# Editing a minibinder against cotton cysteine dioxygenase

The starting design is a 70-residue minibinder with two strands and two helices. Its helices lie across a largely hydrophobic face of the target, a cysteine dioxygenase from cotton (Gossypium), while its strands and their connecting loop meet segments near both ends of the target chain.

Target sequence: MQMCIFCFPTSSVIPLHDHPEMTVFGKVLYGSLHVKSYDWIEPTCIRESTEPGCPQVRLARLVMDKVFTAPCRTSVLYPKSGGNLHCFTAVSPCAVLDVLAPPYREDLGRKCTYYIDYPFSTSGNGAQISNGKEEDYAWLAETETPDDLYMQPGVYVGPTIQV

Starting binder: MKMKIKIKFVNGKIKMVEIEQELSDEFIQAMEEVSEQQPDVDDELVKKVDEFLDKLAEIFLGILRPLEKQ

On the binder's first helix, M31 and V34 rest against target F25. On the second, L56, F60 and L64 meet target M3, I5 and Y30, respectively, while D50 and D54 form salt bridges with target K27.

All structures and binding changes here are predicted by computer, not measured. Each variant is built on the running best and compared with it.

## M to K at position 16, E to I at position 18

What happens when the loop between the binder's strands gains a charge and the second strand loses one? Together, these edits are expected to make little difference, and the starting design remains the running best.

Binder K16 keeps methionine's backbone hydrogen bond to target Q152, adds one to G154 and lies against C4, F6 and M151. Binder I18, like the glutamate before it, only grazes the target. Extra contacts need not mean better predicted binding.

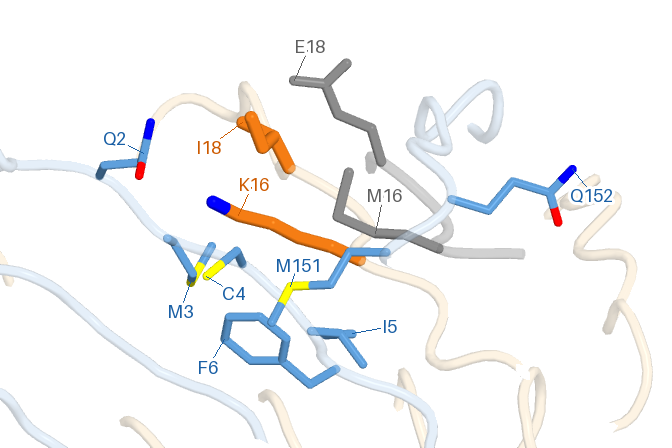
M to K at position 16 and E to I at position 18, with the old binder laid onto the new pose, old side chains gray, new ones orange, and target residues including C4, F6, M151 and Q152 blue. The close-ups each come from a single predicted structure, whose polar contacts are dashed; the text follows the consensus of the predictions, so the two can differ.

## K to P at position 15

How does proline fare in the same loop? It is expected to help, and this variant becomes the running best.

Lysine only brushes target Q152, whereas the proline ring settles against it. Binder K6 also gains contact with target Q2, though the second helix loses contacts with target I161 and Y156. Proline restricts the backbone, so it may hold the loop in a shape that suits this surface.

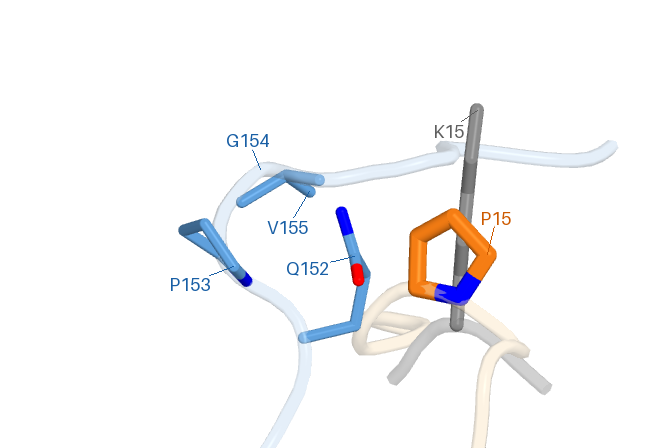
K to P at position 15, beside target Q152, P153, G154 and V155.

## M to L at position 16, E to L at position 20

Do leucines suit the loop and second strand? The pair is expected to hurt and is dropped.

Both original residues make only glancing contact in the running best. Binder L16 now rests on target P153 and binder L20 on target T160, while binder K6 leaves target Q2. These contacts do not clearly explain the decline, and neither edit can be blamed alone.

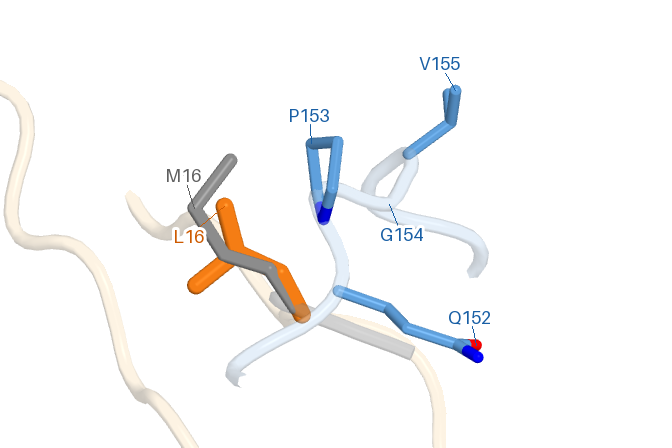
M to L at position 16, with target Q152 through V155.

## M to N at position 31

Can asparagine stand in for methionine on the first helix? This edit is expected to hurt badly, so methionine stays.

Binder M31 reaches a hydrophobic cluster formed by target M1, F25 and V99. The shorter asparagine still meets M1 and F25 but loses V99, probably leaving a polar amide in greasy, poorly filled surroundings. New hydrogen bonds from binder Q21 and E22 to the backbone of target I161 do not compensate.

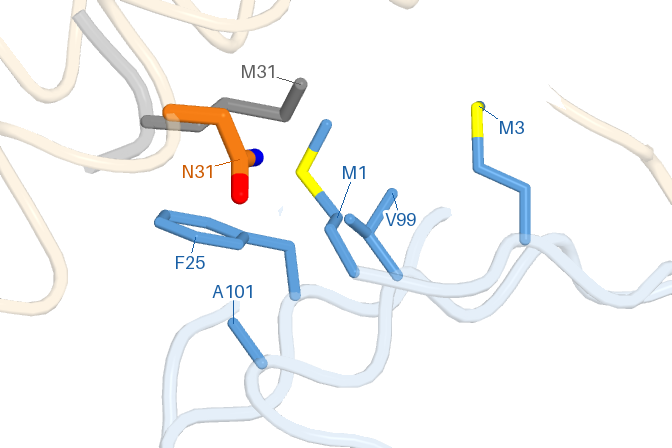
M to N at position 31, among target residues including M1, F25 and V99.

## V to M at position 10

What does a longer side chain do just past the first strand? It is expected to neither help nor hurt, leaving the running best unchanged.

Like valine, methionine touches target F6, F8 and I14 and makes a backbone hydrogen bond with C7. It also presses against C7, but neighboring binder N11 trades its hydrogen bonds to target Y150 for contact with target P9. The gains and losses may cancel.

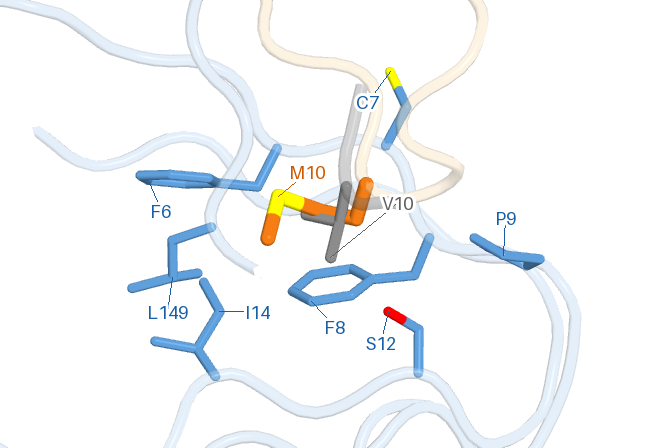
V to M at position 10, near target F6, C7, F8 and I14.

## P to G at position 39

What if the loop between the helices becomes more flexible? Glycine is expected to help, and it joins P15 in the running best.

Proline has no lasting target contact here, and glycine only skims target Y78 and S81. The surroundings shift, however: binder V41 now leans on target Y78, while binder Q38 leaves target Y78 and P79. The benefit may be indirect, with a freer backbone letting the loop settle differently.

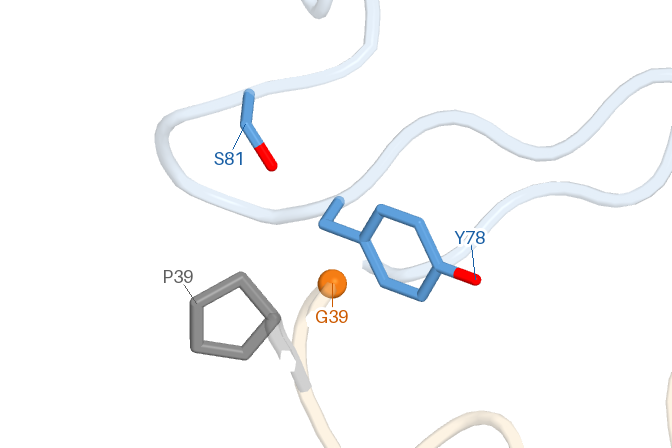
P to G at position 39, with target Y78 and S81.

## M to R at position 16

Does arginine suit the loop between the strands? It is expected to hurt a great deal and is not kept.

The backbone hydrogen bond from binder position 16 moves from target Y156 to V155, and binder P15 loses its contacts with target Q152 and V155. This suggests that accommodating arginine's bulky charged tip shifts the loop and unseats its neighbor.

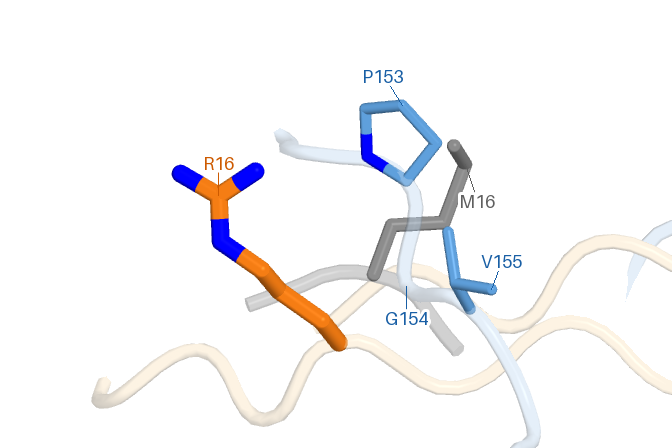
M to R at position 16, with the old binder laid onto the new pose beside target P153, G154 and V155.

## I to L at position 5

Does it matter where a side chain on the first strand branches? Leucine is expected to hurt, so the running best keeps isoleucine.

Both touch target M3 and I5, and leucine adds C4. Elsewhere, binder F27 loses target M3, binder P15 loses target V155, and binder M16 switches backbone partners from target Y156 to Q152. Isoleucine branches close to the backbone and favors strands, so it may support this arrangement better.

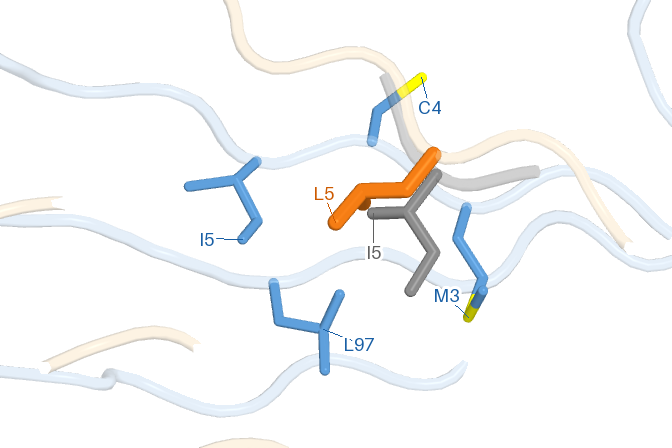
I to L at binder position 5, with target M3, C4, I5 and L97.

## K to H at position 6, V to Y at position 17

What comes of putting an aromatic ring on each strand? The combination is expected to hurt, and neither edit goes forward.

Binder H6 preserves the backbone hydrogen bonds to target M3 and I5 but lacks lysine's contact with Q2. Binder Y17 meets target Y156, as valine does. Nearby, binder P15 loses target Q152 and V155, and binder M16 loses its hydrogen bond to target Y156. A loosened loop could explain the result, though the edits' shares cannot be separated.

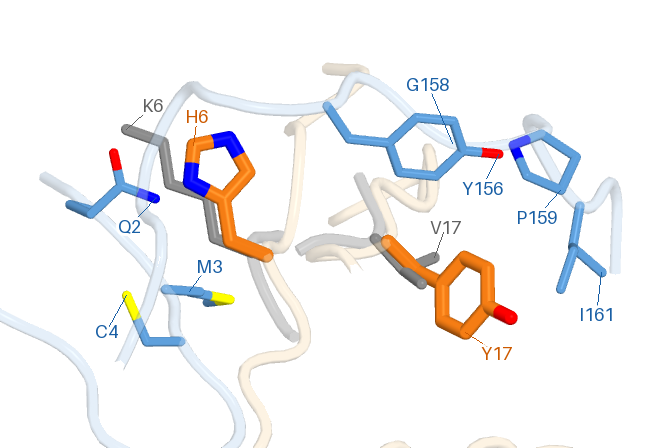
K to H at position 6 and V to Y at position 17, with target residues including Q2, M3 and Y156.

## F to L at position 60

Does this site on the second helix need an aromatic ring? Leucine is expected to leave binding about the same, so the running best stands.

Either side chain sits against target I5, L29 and L97, suggesting that a smaller hydrophobic residue is enough for this patch. Binder L61 gains target L29, while contacts with target Q2, M3 and V155 drop away elsewhere.

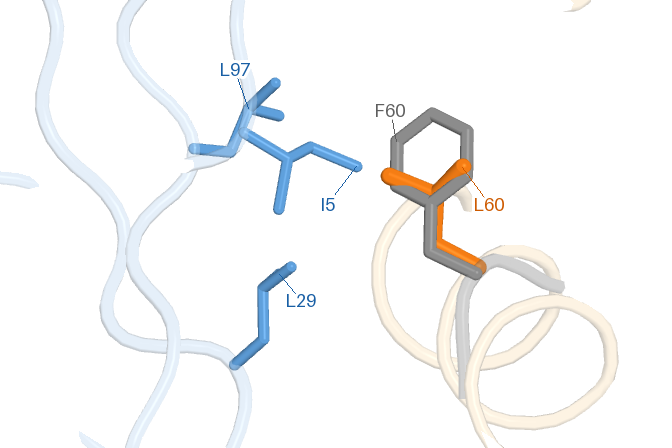
F to L at position 60, facing target I5, L29 and L97.

## V to I at position 10, F to L at position 60

What if that leucine comes with isoleucine just past the first strand? Together they are expected to help, and both enter the running best.

Binder I10 keeps valine's contacts with target F6, F8 and I14 and its backbone hydrogen bond to C7, though it no longer packs against C7. Binder L60 retains phenylalanine's partners. Binder K8 moves from target M151 to Y150, gaining a hydrogen bond, and binder N11 forms a backbone hydrogen bond with target L149.

Because L60 alone is neutral, the gain seems to require I10, by itself or in partnership with L60. Isoleucine adds bulk while keeping the branching that methionine lacks, which may position the loop better.

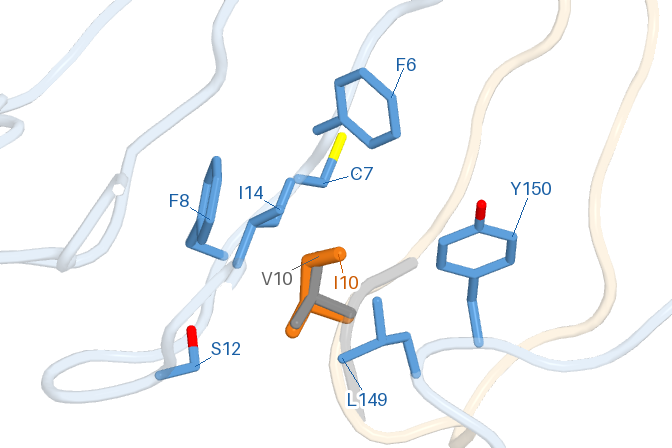
V to I at position 10, with target residues including F6, F8, I14, L149 and Y150.

## E to P at position 20, L to V at position 64

How does the binder take proline in its second strand and valine in its second helix? These edits are expected to hurt severely and are discarded.

Binder E20 has no stable target partner, whereas P20 touches target Y156 and T160 and makes a backbone hydrogen bond with I161. Binder V64 keeps leucine's contacts with target I5 and Y30. However, the hydrogen bonds from binder K8 and N11 to target Y150 and L149 disappear. Proline often disrupts strands and valine suits helices less well than leucine, so either could contribute.

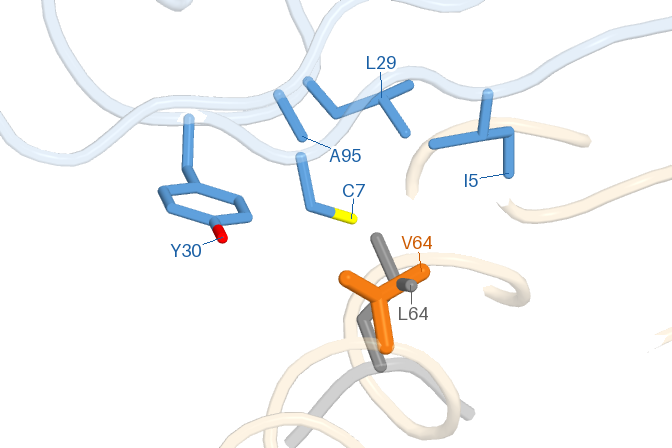
L to V at position 64, near target I5, L29 and Y30.

## S to A at position 35

How much does a hydroxyl on the first helix contribute? Removing it is expected to have little effect, and serine stays.

Alanine still rests on target T23 but cannot make serine's hydrogen bond to the backbone of target A101. That bond appears dispensable, or alanine's preference for helices offsets its loss. Hydrogen bonds to target L149 and Y150 vanish here too, so losing them does not necessarily weaken predicted binding.

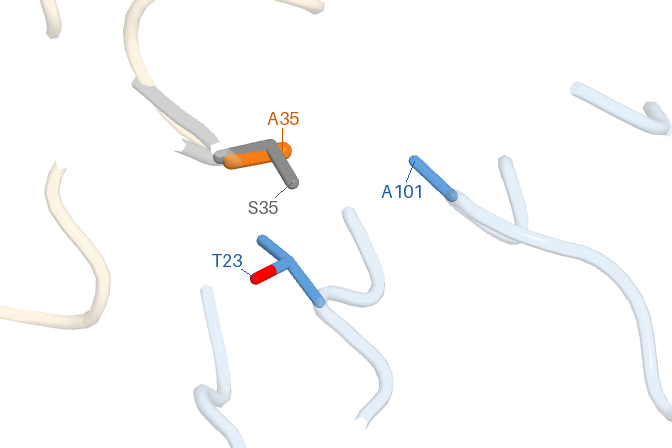
S to A at position 35, with target T23 and A101.

## K to A at position 6, E to R at position 68

What follows from trimming a first-strand lysine and reversing a charge near the second helix's end? Binding is expected to hold roughly steady, and neither edit is adopted.

Binder A6 keeps the hydrogen bonds to target M3 and I5, which use only its backbone. Binder R68 lies against target Y30 in place of glutamate's hydrogen bond. Preserved strand pairing may explain the tolerance, despite reshuffled contacts around target L149 to M151.

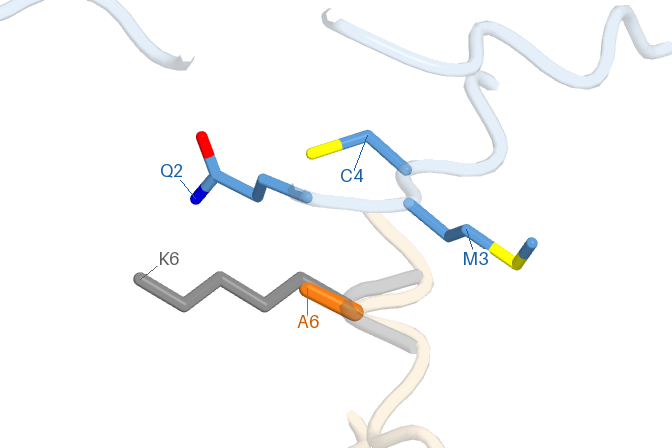
K to A at position 6, alongside target Q2, M3 and C4.

## E to L at position 22

What does a hydrophobic residue do at this point on the second strand? It is expected to hurt, so glutamate remains.

Binder E22 has no persistent target contact, while leucine reaches target Q162. Meanwhile, binder P15 loses target M151, and hydrogen bonds to target L149 and Y150 go missing. The neutral alanine variant at position 35 shares those losses, so the contacts leave this result unexplained.

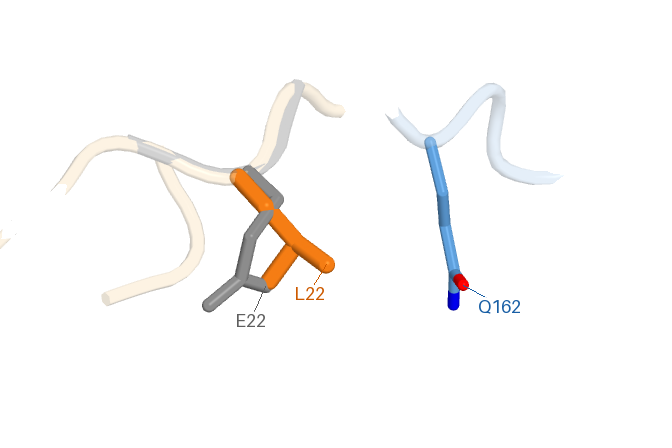
E to L at position 22, beside target Q162.

## M to R at position 16, with I10 and L60 present

Does arginine behave differently in this updated background? Again it is expected to hurt, though less sharply, and methionine is retained.

Here binder M16 sits against target P153, while arginine only brushes nearby residues. Binder K8 loses target Y150, and binder I10 loses target F6. Both arginine variants seem to disturb neighboring contacts. Positive charge alone is an incomplete explanation, since lysine is tolerated alongside I18 in the starting background.

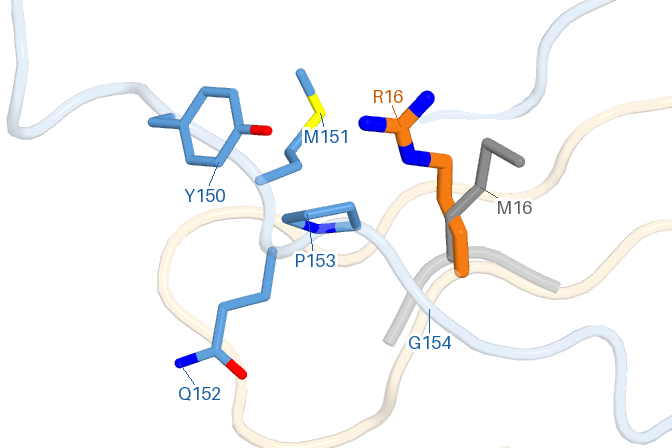
M to R at position 16, with target Y150 through G154.

## The resulting design

The overall best carries K to P at position 15, P to G at position 39, V to I at position 10 and F to L at position 60. Together, these edits are expected to help greatly relative to the start, and the interface is predicted with confidence.

Final binder: MKMKIKIKFINGKIPMVEIEQELSDEFIQAMEEVSEQQGDVDDELVKKVDEFLDKLAEILLGILRPLEKQ

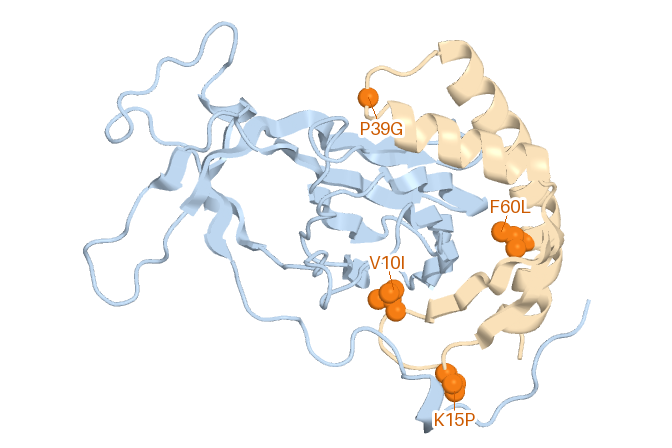
The whole final complex, with the target pale blue, the binder pale orange and side chains that differ from the start as orange spheres.

## What this target wants from a binder

The predictions favor a strand that pairs with the target's backbone at M3, I5 and C7, through binder positions 6, 8 and 10. Isoleucine is preferred at binder position 5 and, alongside L60, at position 10, facing target F6, F8 and I14. In the binder's loops, the predictions favor rigid proline at 15 and flexible glycine at 39.

On the helices, the favored design places a long hydrophobic side chain at 31 against target M1, F25 and V99, and leucines at 56, 60, 61 and 64 across target M3, I5, L29, Y30 and L97. Acidic binder residues at 50 and 54 pair with target K27, though no variant tests them.

The predictions argue against asparagine at binder position 31, arginine at 16, and leucine at 5 or 22. They also disfavor the binder pairs L16 with L20, H6 with Y17, and especially P20 with V64.